Engineer: The target is a DUF5133 domain-containing protein from an unclassified Streptomyces: MITPPPQTLRALLARYAEACVRMLEADTAARRRVVQDTAYTLCVATGTCDIKDALAEADRLLAEGRSDASVRRPGAGRDQAGQTLVA

The starting binder is a nanobody, numbered sequentially along its chain: QVQLQESGGGLVQAGGSLRLSCAASGSISGPLRLGWYRQAPGKLRELVAAIYPARDTHYADSVKGRFTISRDNAKNTVYLQMNSLKAEDTAVYYCNALGFTSDRLDMYWGQGTQVTVSS

The two are predicted to dock like this:
């Protein structure tokens, strides 16, 4: 599977975010494991090796699907500054 | 580094409405979740509403249908529209963000804004 459906990608992002919140509220081995597992799943789903890259790629994929700004161009497919900026 | 500033709290009659705002400064990098929590005296802090990168939302059961979380990317601001307010909604409301500073993921909190609902 090269690119997951947008709905699946949104669910993975939410699961990772919630795992992080729970771990930061009370740091336990079980909660750290969930953070690691959800991060790994995002990396696999986005074809990346690092959680920051996975998050950036997920944001890029979701922005393109939502805005339908036309076809992706080879060699210019990274429109973001490398990380998601939220206003 | 990241600073959150709440505004919009105050005193309101039951059945009334308030809109809370939370402005972020210090450049939040990749916020994975923005949210509102509340804490009434003698109670634990509880999640009220959260919004995720693709604008998916989550609400506590006690506020569903009455509260709406939203974000304005151009203003770096998250909002909580609170309608049909009840005495039980009286609390200090805190803005919360999950995101990165440099390479560290952390949670950031505002100072809180008081909401008081009178009968």

How does it sit?

Analyst: It lies against the target's helices. In CDR1, Leu32 rests on the target's Tyr16 and Leu55, while Arg33 forms a salt bridge with Glu18. In CDR2, Tyr52 hydrogen bonds to that same glutamate, and Asp56 pairs with the target's Arg10. CDR3 lays Leu98, Phe100, Leu105 and Met107 over the target's Ala17, Cys20, Val21, Leu24 and Leu55. All structures and outcomes here are model predictions, untested by experiment. Each step is compared with the reference, meaning the best design so far.

Engineer: The first step is Y52F, in CDR2. Besides bonding to the target's Glu18, the tyrosine lies against Ala14 and Ala17. What happens?

Analyst: It scores below the reference, and the model finds no reliable pose. Phenylalanine lacks only the hydroxyl, so that group's hydrogen bond probably helps anchor the starting arrangement.

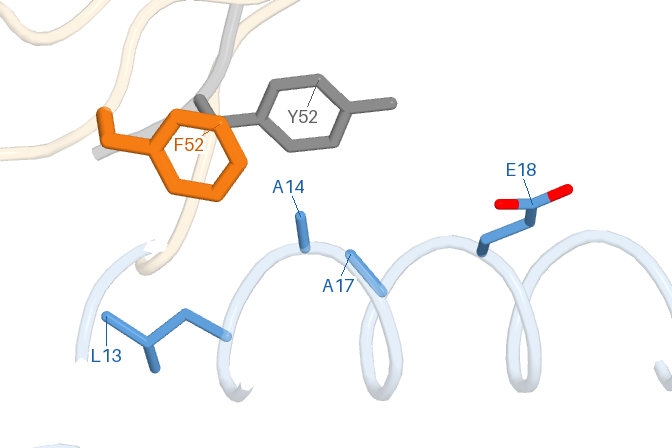
Y52F near the target's Leu13, Ala14, Ala17 and Glu18, with the old side chain gray, the new one orange and target residues blue. The close-ups each come from a single predicted structure, whose polar contacts are dashed; the description keeps to bonds found in a majority of the models.

Engineer: And P31S/Y52F? That repeats the tyrosine change and replaces a CDR1 proline with no stable target contact.

Analyst: A large predicted loss, again without a dependable pose. Serine may loosen the loop, compounding the missing hydroxyl.

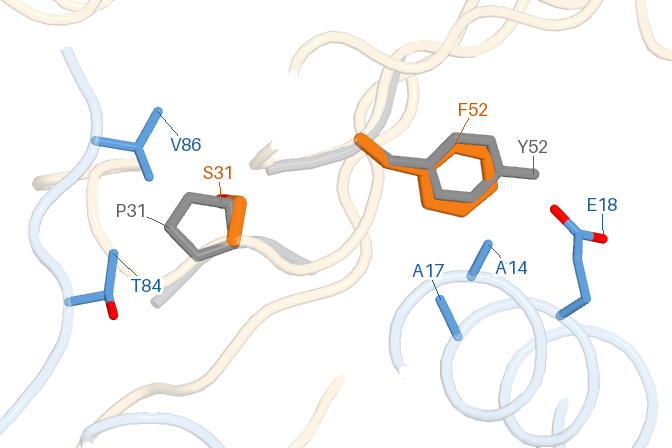
P31S/Y52F laid onto the earlier pose, with the target's Ala14, Ala17, Glu18, Thr84 and Val86.

Engineer: What about P31L alone, at that same noncontacting position?

Analyst: It scores level with the reference, which stays. Leucine finds no lasting contact either, though the pose moves and the binder's Arg33 stops packing against the target's Glu18. Proline itself seems dispensable.

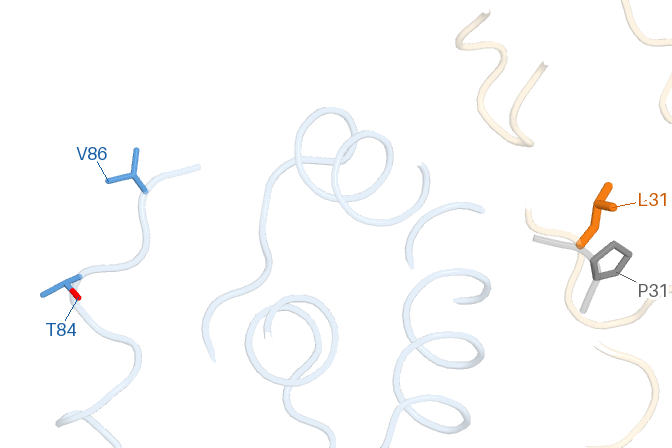
P31L with the target's Thr84 and Val86.

Engineer: R33W replaces the CDR1 arginine that covers the target's Ala17 and Val21 and pairs with Glu18.

Analyst: That falls far below the reference, with no trustworthy pose. Tryptophan is bulky and uncharged, so it likely fits poorly and leaves the glutamate without its countercharge.

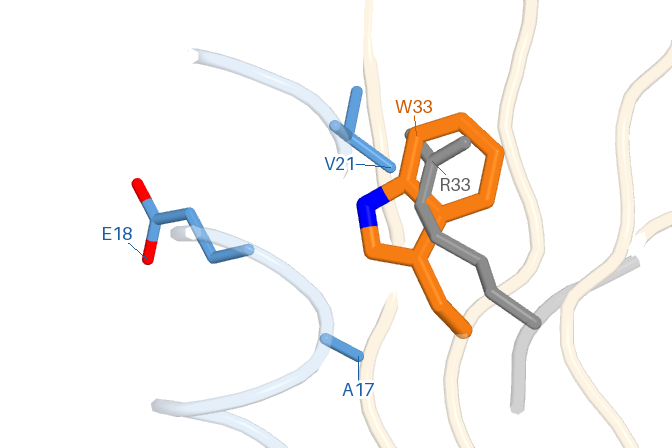
R33W with the target's Ala17, Glu18 and Val21.

Engineer: Next is D56W/D103G. Asp56 has its salt bridge to the target's Arg10, and Asp103 in CDR3 only grazes the target's Lys52.

Analyst: A large predicted gain makes this the new reference. Trp56 lies against the target's Arg10, Leu13 and Leu62, while Gly103 still only grazes Lys52. The pose shifts, bringing the binder's Pro53 onto the target's Asp59. Meanwhile, Arg33 stops packing on the target's Glu18 and Val21, and Tyr52 loses its hydrogen bond. Burying an aromatic ring against leucines could explain the gain, but neither change is tested alone.

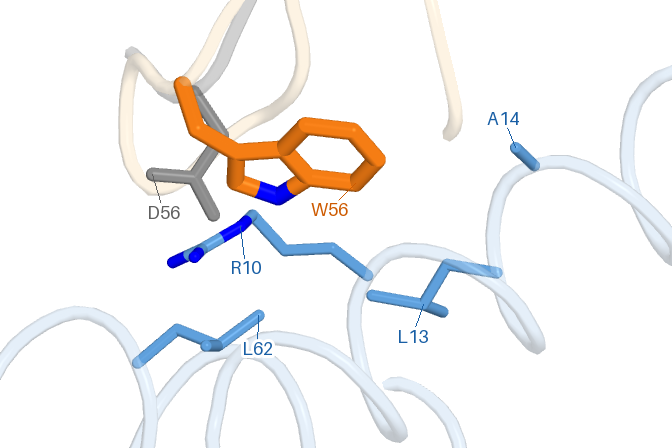
D56W with the target's Arg10, Leu13, Ala14 and Leu62, the old binder laid onto the new pose.

Engineer: From there, L32W/F100L? Leu32 now touches the target's Tyr16, Ala17 and Leu55, and Phe100 touches its Lys52 and Leu55.

Analyst: The pair scores below the reference. Trp32 additionally reaches the target's Leu13, and Leu100 keeps the same partners. The binder's Tyr37 and Trp109 meet the target's Val21, but Leu98 leaves Cys20. Redistributing bulk may spoil the fit despite the added contacts.

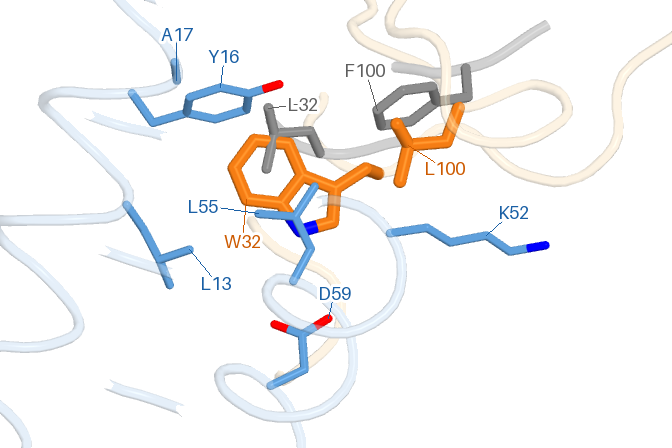
L32W/F100L with the target's Leu13, Tyr16, Ala17, Lys52, Leu55 and Asp59.

Engineer: How about R33Q/Y52M? Here Arg33 rests on the target's Ala17, and Tyr52 only brushes Leu13, Ala14 and Ala17.

Analyst: The predicted loss is large, and no convincing pose emerges. Those modest contacts don't explain it, though arginine's charge or tyrosine's ring may matter more than they suggest.

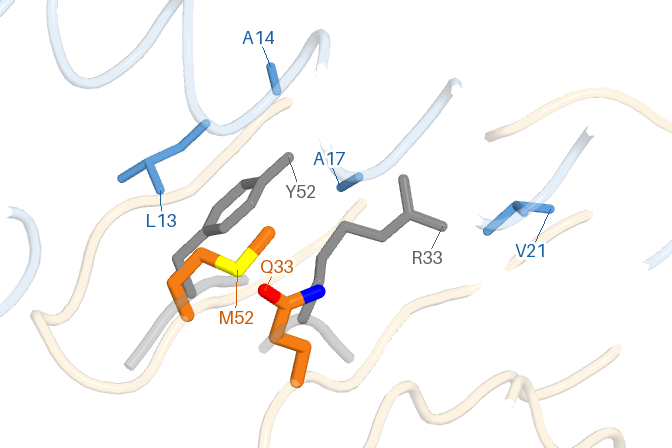
R33Q/Y52M laid onto the earlier pose, with the target's Leu13, Ala14, Ala17 and Val21.

Engineer: Then P53R, where the CDR2 proline sits against the target's Asp59.

Analyst: It scores above the reference and takes its place. Arg53 keeps that contact and adds a salt bridge to Asp59, while the binder's Gly103 gains a backbone hydrogen bond to the target's Lys52. Giving the aspartate a positive partner is the likely benefit.

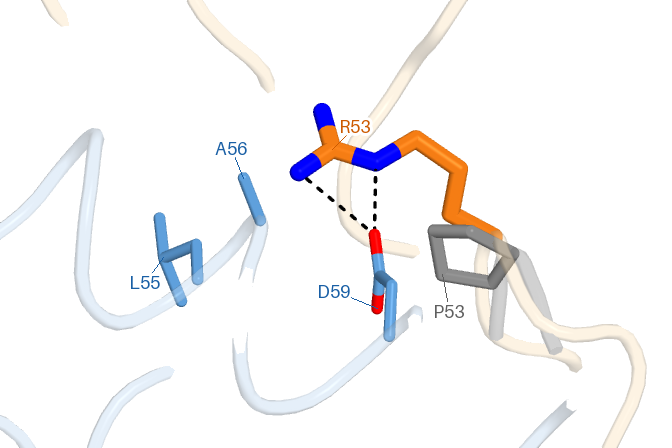
P53R with the target's Leu55, Ala56 and Asp59.

Engineer: What does R55N/L98K do? Arg55 in CDR2 just reaches the target's Arg66, and Leu98 in CDR3 covers its Ala17, Cys20 and Val21.

Analyst: It lands far below the reference, with no settled pose. Burying lysine's charge on that nonpolar patch is a plausible cause, although Asn55 may contribute.

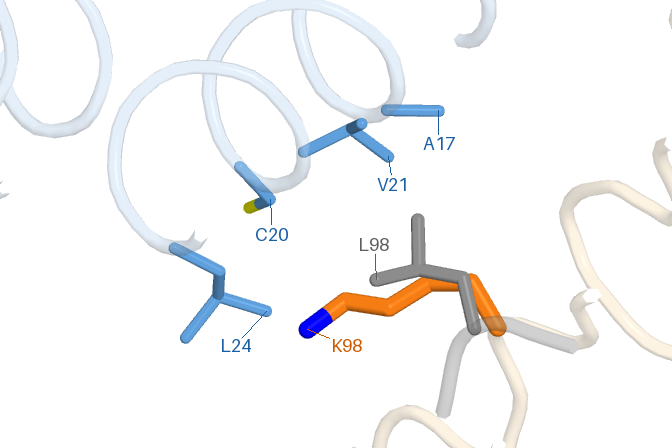
L98K with the target's Ala17, Cys20, Val21 and Leu24.

Engineer: And R55G/H58D, both in CDR2? Arg55 has that faint contact with the target's Arg66, and His58 has no consistent partner.

Analyst: This is a predicted gain, and both changes carry forward. Gly55 holds no contact, and Asp58 only skims the target's Ala14, so contacts explain little. Removing a positive charge near the target's Arg66 might help, as might glycine's backbone freedom.

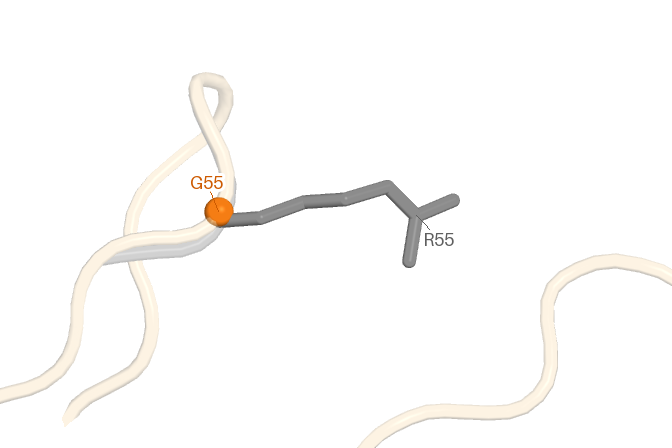
R55G, with no target residue close enough to be drawn.

Engineer: Now L32W/Y52F. Leu32 sits on the target's Tyr16 and Leu55, and Tyr52 on its Leu13 and Ala14.

Analyst: It comes in below the reference. Trp32 adds the target's Leu13 and Ala17, but Phe52 makes only glancing contact. The binder's Leu98 leaves the target's Val21, Met107 leaves Glu25, and Gly103 loses its hydrogen bond. Tryptophan may be crowding its neighbours, though Y52F has already scored lower alone.

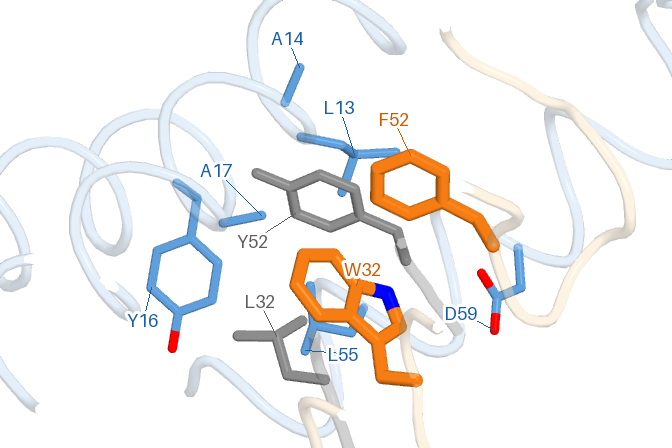
L32W/Y52F with the target's Leu13, Ala14, Tyr16, Ala17, Leu55 and Asp59.

Engineer: L105V/M107A shortens two CDR3 side chains. Leu105 touches the target's Cys20 and Leu24, and Met107 spans Val21, Leu24 and Glu25.

Analyst: The prediction is essentially unchanged, so the reference stays. Val105 keeps its partners, Ala107 hardly reaches Leu24, and Gly103's hydrogen bond goes. The binder's Trp109 picks up the target's Val21 and Phe100 picks up Ile51, perhaps compensating.

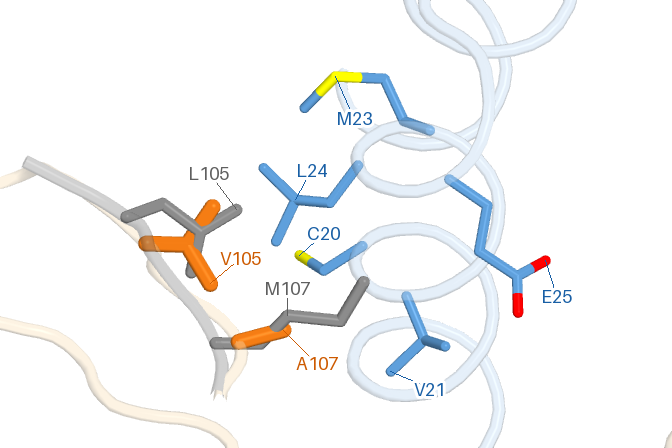
L105V/M107A with the target's Cys20, Val21, Met23, Leu24 and Glu25.

Engineer: What about L32W/A54G? Leu32 is on the target's Tyr16 and Leu55, and Ala54 in CDR2 is against its Asp59.

Analyst: A large predicted loss. Trp32 adds the target's Ala17, while Gly54 only brushes Asp59 and Ala63. The binder's Arg53 stops packing on Asp59, Tyr52 leaves Ala14, and Gly103's hydrogen bond disappears. Every Trp32 variant has scored lower, which suggests too much bulk, though it never appears alone.

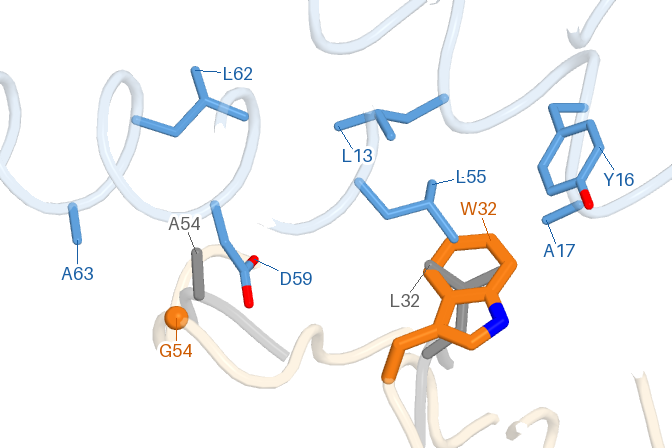
L32W/A54G with the target's Leu13, Tyr16, Ala17, Leu55, Asp59, Leu62 and Ala63.

Engineer: And A54G/W56A? Ala54 contacts the target's Asp59, and Trp56 covers its Arg10, Leu13 and Leu62.

Analyst: It roughly ties with the reference, which is kept. Ala56 only skims the target's Arg10 and Ala14, but Gly54 makes a backbone hydrogen bond to Arg10. The binder's Tyr52 regains its bond to the target's Glu18 as Tyr37 loses one, and Arg53 stops packing on Asp59. The loop seems to find an alternative fit, so Trp56 is not indispensable.

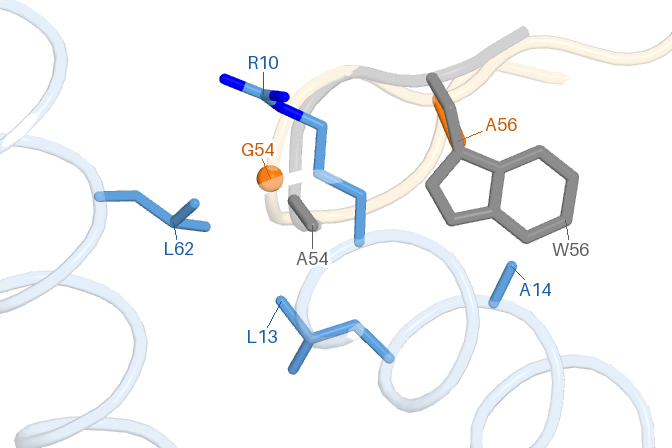
A54G/W56A with the target's Arg10, Leu13, Ala14 and Leu62, the old binder laid onto the new pose.

Engineer: Next, D58P/L98F. Asp58 lightly touches the target's Ala14, and Leu98 lies over Ala17, Cys20 and Val21.

Analyst: That scores well below the reference, a large drop. Pro58 has no steady partner, and Phe98 trades the target's Val21 for Tyr16. Framework Tyr37 and Trp109 reach Val21, but the binder's Tyr52, Ala54 and Trp56 all lose contacts. Either the proline distorts CDR2 or the larger ring displaces it, and this step cannot say which.

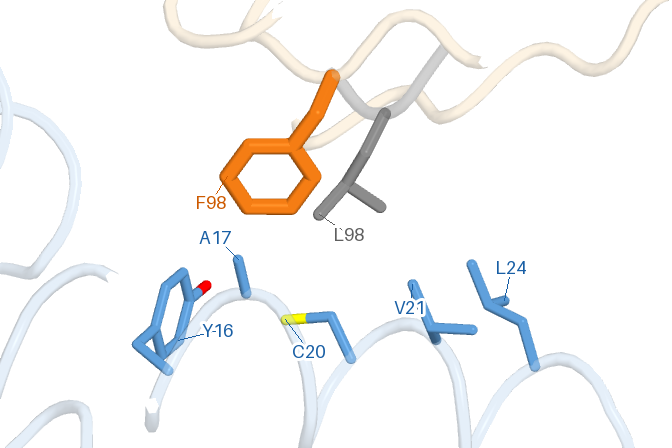
L98F with the target's Tyr16, Ala17, Cys20, Val21 and Leu24.

Engineer: How does D106I/M107V fare? In CDR3, Asp106 grazes the target's Leu24, and Met107 touches Val21, Leu24 and Glu25.

Analyst: Neither a gain nor a loss is predicted, and the reference stands. Ile106 remains marginal and Val107 keeps only Leu24. The binder's Trp109 takes over Val21 and Glu25, again apparently covering for a shorter residue.

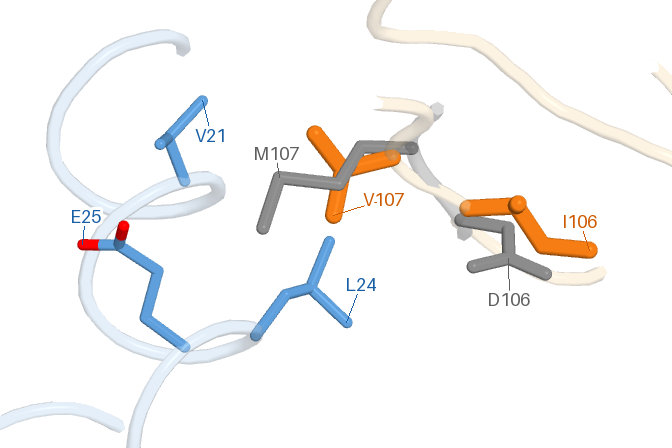
D106I/M107V with the target's Val21, Leu24 and Glu25.

Engineer: And R33G/L105N? Arg33 rests on the target's Ala17 and pairs with Glu18, while Leu105 covers Cys20 and Leu24.

Analyst: It scores far below the reference, and the model cannot place it reliably. Glycine removes the salt bridge, and asparagine puts a polar amide on a greasy surface. Either could be responsible.

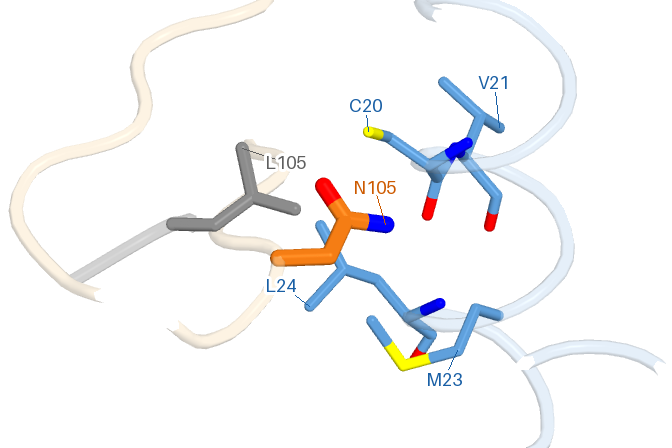
L105N laid onto the earlier pose, with the target's Cys20, Val21, Met23 and Leu24.

Engineer: What about R53Y/D106F? Arg53 has its salt bridge to the target's Asp59, and Asp106 is at the fringe of Leu24.

Analyst: A predicted loss. Tyr53 touches Asp59 without the charge pairing, and Phe106 stays marginal. The pose shifts, with the binder's Leu32 trading the target's Leu55 for Ala17, Met107 leaving Glu25, and Gly103 losing its hydrogen bond. The missing salt bridge is the likelier cause, given the earlier gain from P53R alone.

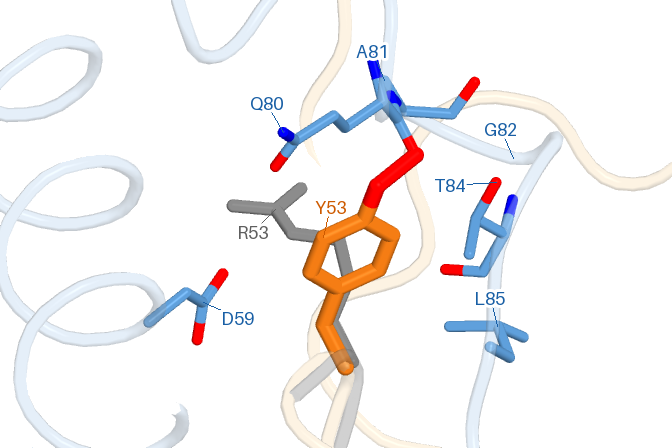
R53Y with the target's Asp59, Gln80, Ala81, Gly82, Thr84 and Leu85, the old binder laid onto the new pose.

Engineer: Which design is best overall?

Analyst: The one carrying P53R/R55G/D56W/H58D/D103G, which scores far above the start and has a confidently predicted interface: QVQLQESGGGLVQAGGSLRLSCAASGSISGPLRLGWYRQAPGKLRELVAAIYRAGWTDYADSVKGRFTISRDNAKNTVYLQMNSLKAEDTAVYYCNALGFTSGRLDMYWGQGTQVTVSS

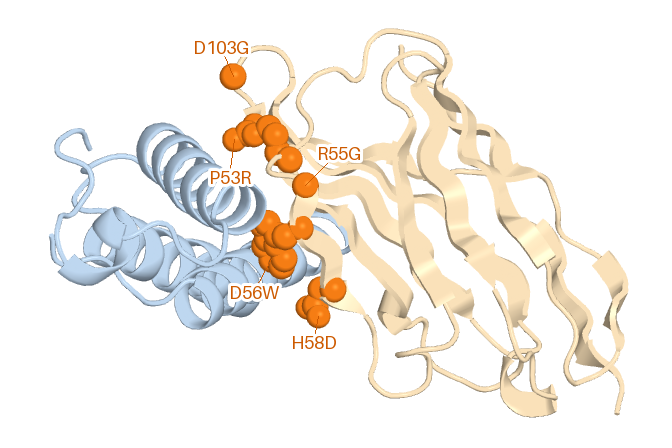
The whole final complex, target pale blue and binder pale orange, with side chains that differ from the start as orange spheres.

Engineer: So what does this target want from a binder?

Analyst: The predictions favor a nonpolar core bordered by matched charges. The binder's Leu32, Leu98, Phe100 and Leu105 cover the target's Tyr16, Ala17, Cys20, Val21, Leu24 and Leu55. Around them, Arg33 pairs with the target's Glu18 and Arg53 with its Asp59. From the framework, Tyr37 bonds to Glu18 and Arg45 pairs with Glu25.

Tyrosine is preferred at binder position 52. Trp56 suits the target's Arg10, Leu13 and Leu62, although alanine does about as well alongside Gly54. Binder positions 106 and 107 look tolerant, and 105 accepts valine.

The predictions argue against replacing Arg33 or Tyr52. With less certainty, since these changes come in pairs, they also disfavor extra bulk at 32 or 98, charged or polar side chains at 98 or 105, and losing the positive charge at 53.